# Reshaping a nanobody against a Terrimicrobium carbohydrate-binding domain

The target, from a carbohydrate binding domain-containing protein of Terrimicrobium sacchariphilum: MSDGEETPTGWVCSSFRDSSPLVLTRDTEVFATGPASLRVHAESAEAQGNVSQTFVAPGGTFTVAGSIKADKSLRATVQLQEKNDAGERIASHEIAAGKEDWKTFEKTITLQDQTARCVLILNVKGQGNAWLDEIVVK

The starting nanobody: EVKLVESGGGLVQPGGSLRLSCAASGSIFSLFLMGWYRQTPGKQRDLVADIMMGDFTDYGDSVKGRFTISRDNTKNTVYLQMNSLKPEDTAVYYCYGYDDNGRKYWGQGTQVTVSS

Modelled complex:
């Protein structure tokens, strides 16, 4: 495995207007289950934004599982949004909130019939780091 | 179009309490973050409190321990319980929020006056 500062594949990092940039990297030093985790870094005290991954809706009921960790100074939450064929949000599910110690999460979601895509989102506000690891859609 | 509507301001004696509400109309989904700033004439708006998805809260230093922010996502509403009010808390309180695309919204403001 490379020692990565590379942007992890399939994730989009967006910084909100008028906030500091967010930096998304592969972290080989901090992880729940090795060899690496997804790290989002907020370089200044007023960074706001998210990291997201979009996937085709599996239909019916599925489970989102993973692990989250966040510095006390960086508020971090995981949500999942359902979107229809037109790209409009039709549902939102709060999944987890980051803690200083690694915390596992597992949530079962029943999708609406019209859902075409799901967006898994890590929202952040503050300064420091947040990490995701072991992300599974099953 | 999302609109933020504040309520609950008014006149109260020092040591008293008020509860502010802010509802996000025009959206069926909770905003990523909602809260309040306050402003006195001639000064910049100061953070009072906010609450983020996941129930993370943040408070301005001058209100910690006296004010409590909370939310009710079924009504897309946040509440600010203001206890032990001081004359220095007199200000216009503006609701604000962010949606998931980073768009910022401001309410019209509600006056809170703390005086004998």
């Amino acid at each position: 495995m490379s020692d990565g500062e590379e942007t992890p594949t399939g994730w989009v990092c967006s910084s909100f207007r008028d906030s500091s940039p967010l930096v998304l990297t592969r972290d080989t030093e901090v992880f729940a289950t090795g060899p690496a985790s997804l790290r989002v870094h907020a370089e200044s005290a007023e960074a706001q934004g998210n990291v997201s991954q979009t996937f085709v809706a599996p239909g019916g009921t599925f489970t989102v599982a993973g692990s989250i960790k966040a510095d006390k100074s960086l508020r971090a939450t995981v949500q999942l949004q359902e979107k229809n064929d037109a790209g409009e949000r039709i549902a939102s599910h709060e999944i987890a909130a980051g803690k200083e110690d690694w915390k596992t999460f597992e949530k079962t979601i029943t999708l609406q019939d019209q859902t075409a895509r799901c967006v898994l989102i890590l929202n952040v506000k503050g300064q420091g780091n947040a990490w995701l690891d072991e992300i599974v859609v099953k | 179009e999302v609109k933020l509507v504040e309520s609950g301001g008014g006149l109260v004696q020092p040591g008293g309490s008020l509860r502010l509400s802010c509802a996000a109309s025009g959206s069926i989904f909770s905003l990523f973050l909602m809260g309040w700033y306050r402003q006195t004439p001639g000064k910049q708006r100061d953070l009072v409190a906010d609450i983020m998805m996941g129930d993370f809260t943040d408070y301005g230093d001058s209100v910690k321990g006296r004010f409590t922010i909370s939310r009710d996502n079924t009504k897309n509403t946040v509440y600010l319980q203001m206890n032990s009010l001081k004359p220095e808390d007199t200000a216009v309180y503006y609701c604000y929020g962010y949606d998931d695309n980073g768009r910022k919204y401001w309410g019209q403001g509600t006056q809170v006056t703390v005086s004998s």

The site is mostly strand surface. Target residues F16, Q48 and N123 meet the binder's CDR1 and CDR3 loops, R75, T77 and K125 face mainly CDR2, and R89 and E94 offer further charges. Numbering is sequential along each chain, not an antibody scheme.

Every structure and binding change here is computed, not measured. Each candidate is compared with the working design, the best so far.

## G102A

Problem: Binder G102, in CDR3, grazes target F16. How would G102A fare against the starting design?

Solution: Likely worse, and the model cannot place it reliably. The loop may need glycine's flexibility or small size.

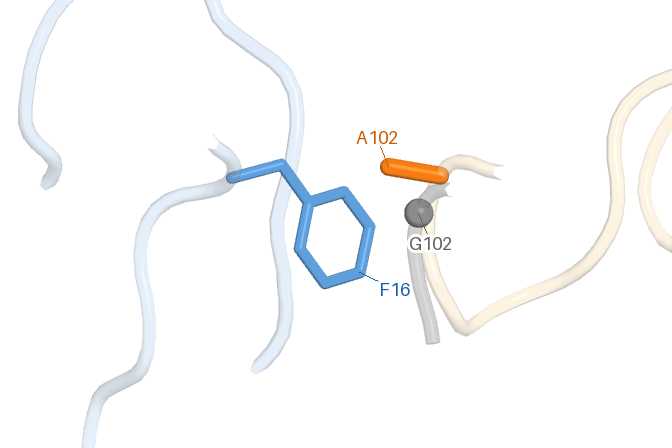
G102A beside target F16, with the old side chain gray, the new one orange and target residues blue. Dashes in these pictures mark polar contacts in a single prediction; the text counts only contacts that most of the models share.

## M52L/M53L

Problem: In CDR2, M52 rests against target R75, N123, V124 and K125, and M53 against target Q79 and E94. Would M52L/M53L bind more strongly or weakly?

Solution: Much more weakly, by prediction. No dependable pose emerges, and neither change can be singled out.

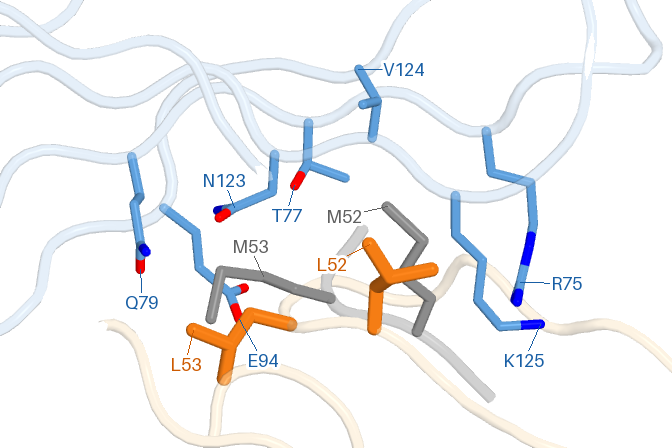
M52L/M53L among target R75, Q79, E94, N123 and K125.

## Y98T

Problem: Binder Y98, in CDR3, leans on target Q48. On a budget that covers only improvements, does Y98T qualify?

Solution: It qualifies: predicted binding rises, and Y98T joins the working design. T98 contacts target F16 instead, perhaps because a smaller side chain lets that ring nestle closer.

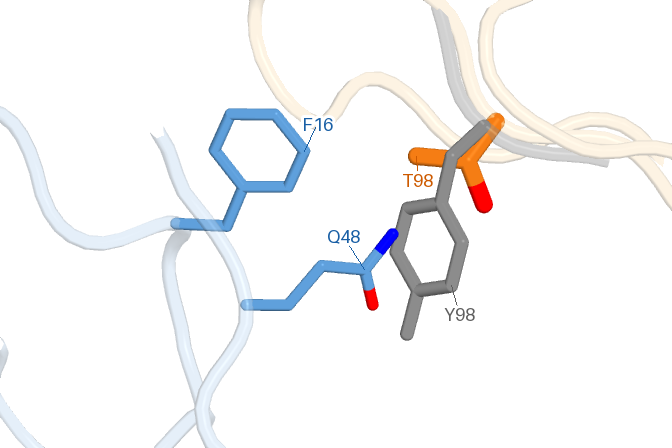
Y98T with target F16 and Q48.

## D58G/D100K

Problem: Binder D58, in CDR2, skims target R75, while D100 hydrogen-bonds to target Q81 and forms a salt bridge with R89. Does D58G/D100K gain or lose affinity?

Solution: It loses a great deal of predicted affinity and has no reliable pose. Lysine facing target R89 could turn attraction into repulsion, though D58G may contribute.

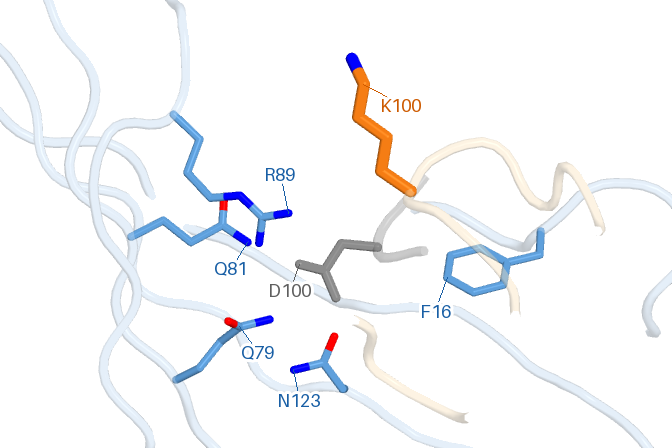
D100K laid onto the earlier pose, near target Q81 and R89.

## F32Y

Problem: Binder F32, in CDR1, lies against target F16, Q48 and N123. Is F32Y an upgrade?

Solution: Yes, a predicted upgrade, and it is kept. Y32 retains those contacts and hydrogen-bonds to target Q48, while binder M53 now reaches target T77. A hydroxyl probably suits these polar surroundings without sacrificing the ring's fit.

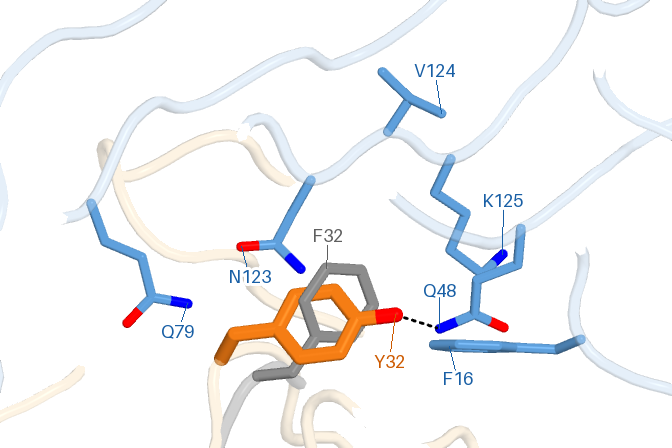
F32Y among target F16, Q48 and N123.

## M52L/F56Y

Problem: Binder M52 touches target R75, N123 and V124. F56, also in CDR2, covers target R75, A76, T77, A97 and G98, with a backbone hydrogen bond to R75. Does M52L/F56Y compromise recognition?

Solution: Yes, severely in the model. L52 trades target N123 and V124 for T77, and Y56 keeps only its R75 contacts. The reduced packing may explain the drop, but either change could be responsible.

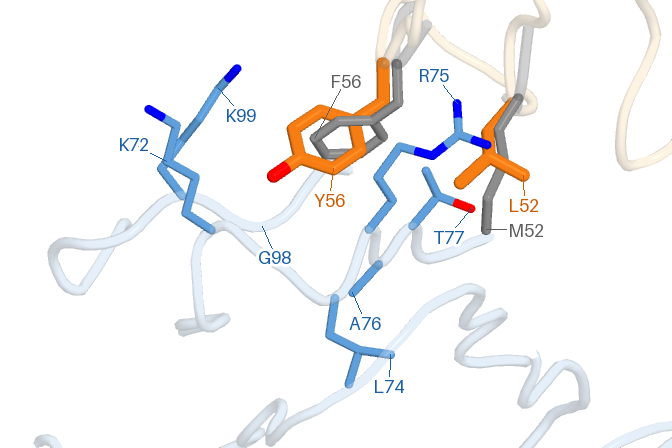
M52L/F56Y near target R75, A76, T77 and G98.

## M53H

Problem: Binder M53 sits against target T77, Q79 and E94. How would M53H compare with the working design?

Solution: Likely on par, so M53 stays. H53 touches only target Q79. The backbone of binder G54 gains a hydrogen bond to target E94, but framework R71 and N73 lose their links to it, and D100 loses its backbone bond to target N50. The contacts do not explain why this comes out even.

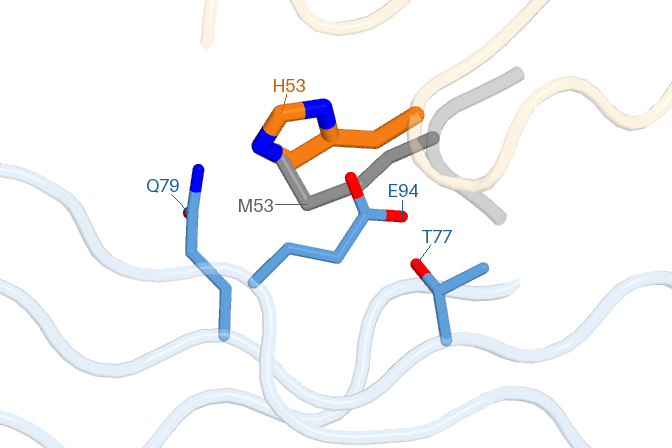
M53H with target T77, Q79 and E94.

## Y32K/D50E

Problem: Binder Y32 contacts target F16 and N123 and hydrogen-bonds to Q48. D50, in CDR2, forms salt bridges with target R75 and K125. Is Y32K/D50E stronger or weaker?

Solution: Far weaker, says the model, which finds no trustworthy placement. Losing the ring could hurt, as could lengthening the acid.

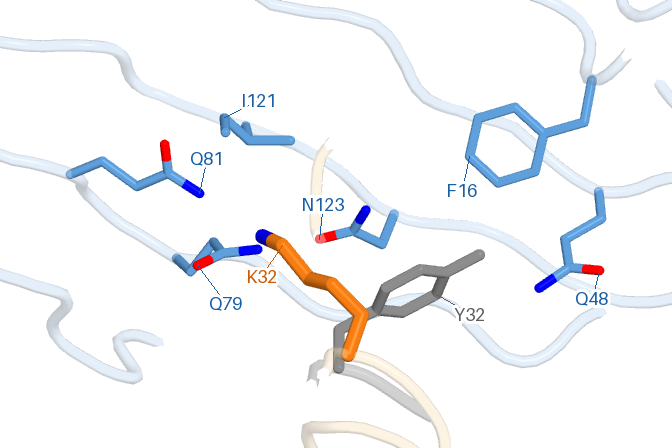
Y32K laid onto the earlier pose, near target F16, Q48 and N123.

## M52L

Problem: Binder M52 rests on target R75, N123 and V124. Does M52L alone earn a place in the budget?

Solution: It doesn't: predicted binding falls sharply. L52 touches target R75 and K125, and binder N73 loses its hydrogen bond to target E94. In this loop, shorter, branched leucine apparently misses the surface that methionine reaches.

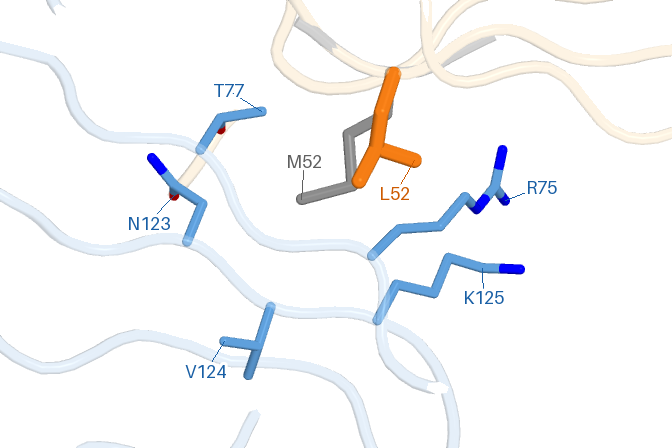
M52L with target R75, N123, V124 and K125.

## G102A with Y32 and T98

Problem: Binder G102 still brushes target F16. Does G102A gain or lose affinity in this background?

Solution: It loses heavily in the prediction, again without a dependable pose. Even a methyl seems unwelcome here.

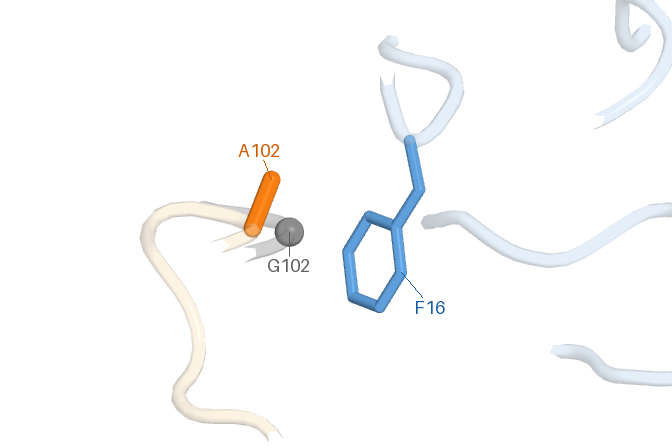
G102A next to target F16.

## M52L/M53V

Problem: Binder M52 contacts target R75, N123 and V124, and M53 contacts target T77, Q79 and E94. Is M52L/M53V an upgrade?

Solution: Yes, the model favors it, and both changes enter the working design. L52 again touches target R75 and K125. V53 meets target E94 and N123, and its backbone hydrogen-bonds to T77. Binder Y32 gains a bond to target G49's backbone.

There are costs: binder F56 leaves target A76 and A97, D100 loses its bond to target N50, and D55 approaches the like-charged target E94. Since M52L alone scores poorly, V53 makes the difference alongside leucine, possibly by covering the target N123 that L52 vacates.

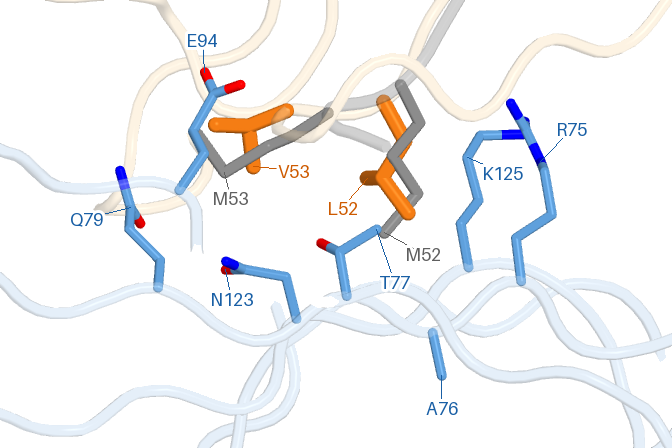
M52L/M53V among target R75, T77, E94, N123 and K125.

## F29L/D58G

Problem: Binder F29, in CDR1, lies across target R89, I90 and A91, while D58 barely reaches target R75. Does F29L/D58G compromise recognition?

Solution: Yes, predicted recognition drops steeply and the pose is uncertain. Leucine may cover less than the flat ring, but D58G could also be at fault.

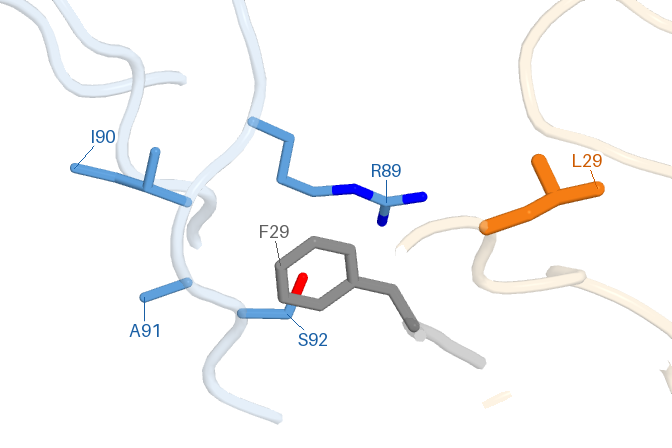
F29L laid onto the earlier pose, beside target R89, I90 and A91.

## S30R/D100V

Problem: Binder S30, in CDR1, skims target R89 and E94, and D100 bonds to target Q81 and R89. How would S30R/D100V fare?

Solution: Likely far worse, with no reliable placement. Valine cannot form the salt bridge, and the new arginine might repel target R89.

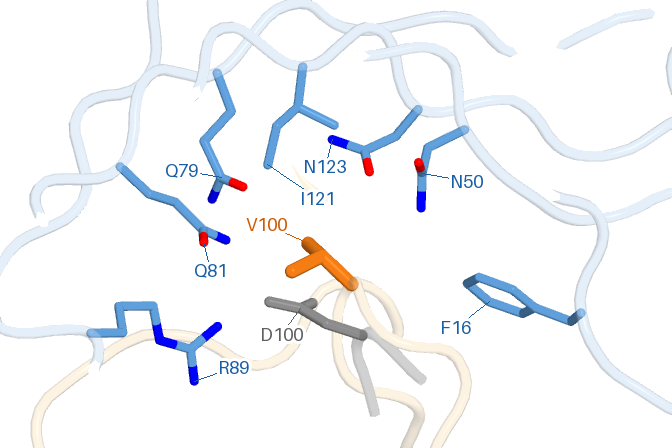
D100V near target Q79, Q81 and R89.

## F29S/S30N

Problem: Binder F29 covers target R89, I90 and A91, while S30 makes only glancing contact with target R89 and E94. Is F29S/S30N stronger or weaker?

Solution: Weaker, by prediction. The S29 backbone hydrogen-bonds to target R89, and N30 touches and hydrogen-bonds to target S92. These polar contacts probably fail to repay the lost aromatic packing.

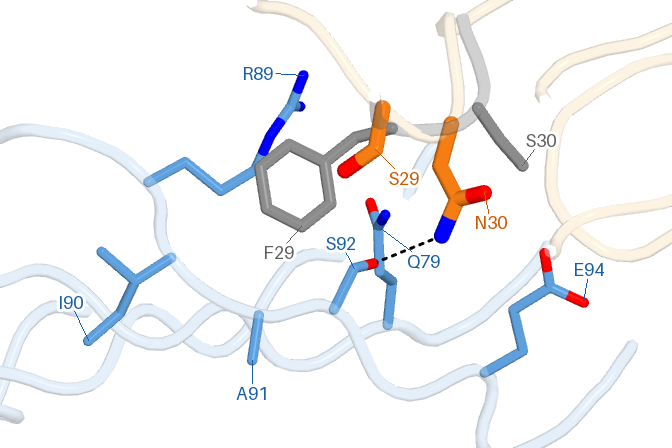
F29S/S30N along target R89, I90, A91 and S92.

## V53F

Problem: Binder V53 fits against target E94 and N123, its backbone bonded to T77. Does V53F merit the budget?

Solution: It doesn't: computed binding plunges, and no clear pose remains. Phenylalanine may be too bulky for this arrangement of CDR2.

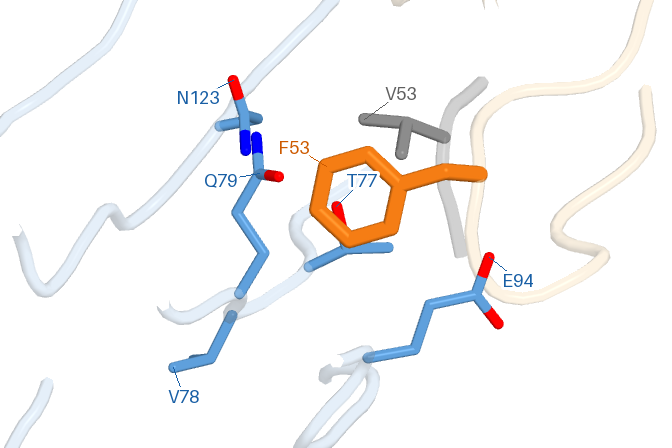
V53F among target T77, Q79, E94 and N123.

## L52D

Problem: Binder L52 rests against target R75 and K125. Does L52D gain or lose affinity?

Solution: It loses much of its predicted affinity. The binder adopts a different pose, with D52 against target F16 and hydrogen-bonded to Q48. Despite their charges, target R75 and K125 seem to prefer a nonpolar partner here, perhaps against their long carbon chains.

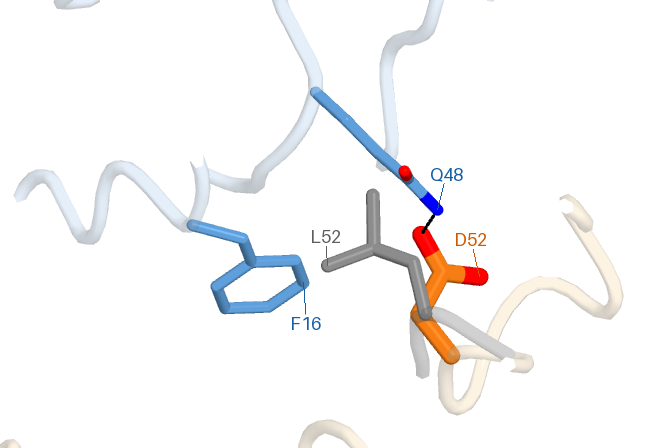
L52D near target F16 and Q48, with the old binder laid onto the new pose.

## Y32W/G102I

Problem: Binder Y32 contacts target F16, Q48 and N123 and hydrogen-bonds to the backbones of G49 and V124. G102 grazes target F16. Is Y32W/G102I an upgrade?

Solution: No, a large predicted downgrade, with a shifted pose. W32 touches target Q48, N123, V124 and K125 and bonds to T77. I102 meets target F16 and G49, and binder K104 and D100 gain contacts. However, binder L52 loses target K125, and V53 loses target T77 and N123. The added bulk, from either change, may push CDR2 out of place.

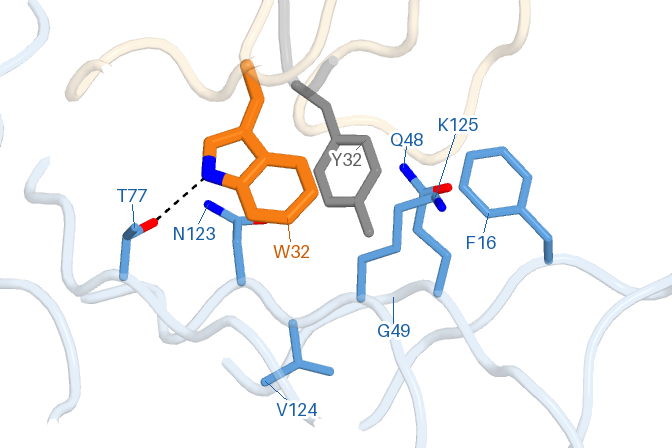
Y32W among target F16, Q48, T77, N123 and K125.

## What this target wants

The best design carries F32Y/M52L/M53V/Y98T and is predicted to bind far better than the start, with a confidently modelled interface.

Its sequence: EVKLVESGGGLVQPGGSLRLSCAASGSIFSLYLMGWYRQTPGKQRDLVADILVGDFTDYGDSVKGRFTISRDNTKNTVYLQMNSLKPEDTAVYYCYGTDDNGRKYWGQGTQVTVSS

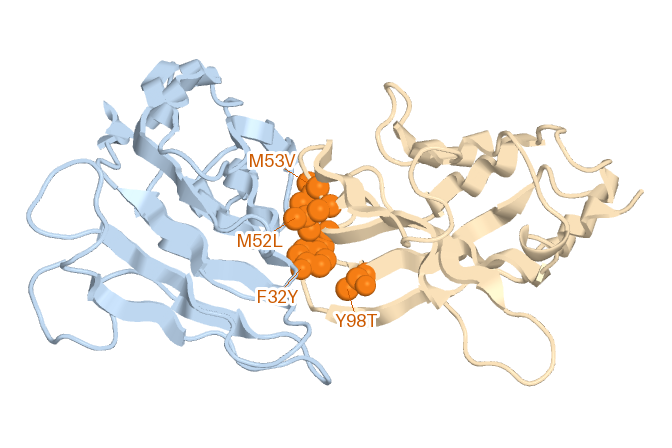
The final complex, with the target pale blue, the binder pale orange and the changed side chains as orange spheres.

Around target F16, Q48 and N123, the predictions favor tyrosine at binder position 32, the smaller threonine at 98 and glycine at 102. In CDR2, they favor leucine at 52 against target R75 and K125, provided it comes with compact valine at 53.

The best model also keeps aromatic binder F29 on target R89 to A91, and F56 on target R75 and T77. Its salt bridges join binder D50 to target R75 and K125, binder D100 to target R89, and binder R71 to target E94. These look worth preserving, although none was changed alone.

The predictions argue against an acid at binder position 52, phenylalanine at 53 and any added bulk at 102. They also suggest judging neighboring changes together, since M52L is unfavorable alone yet part of the best design.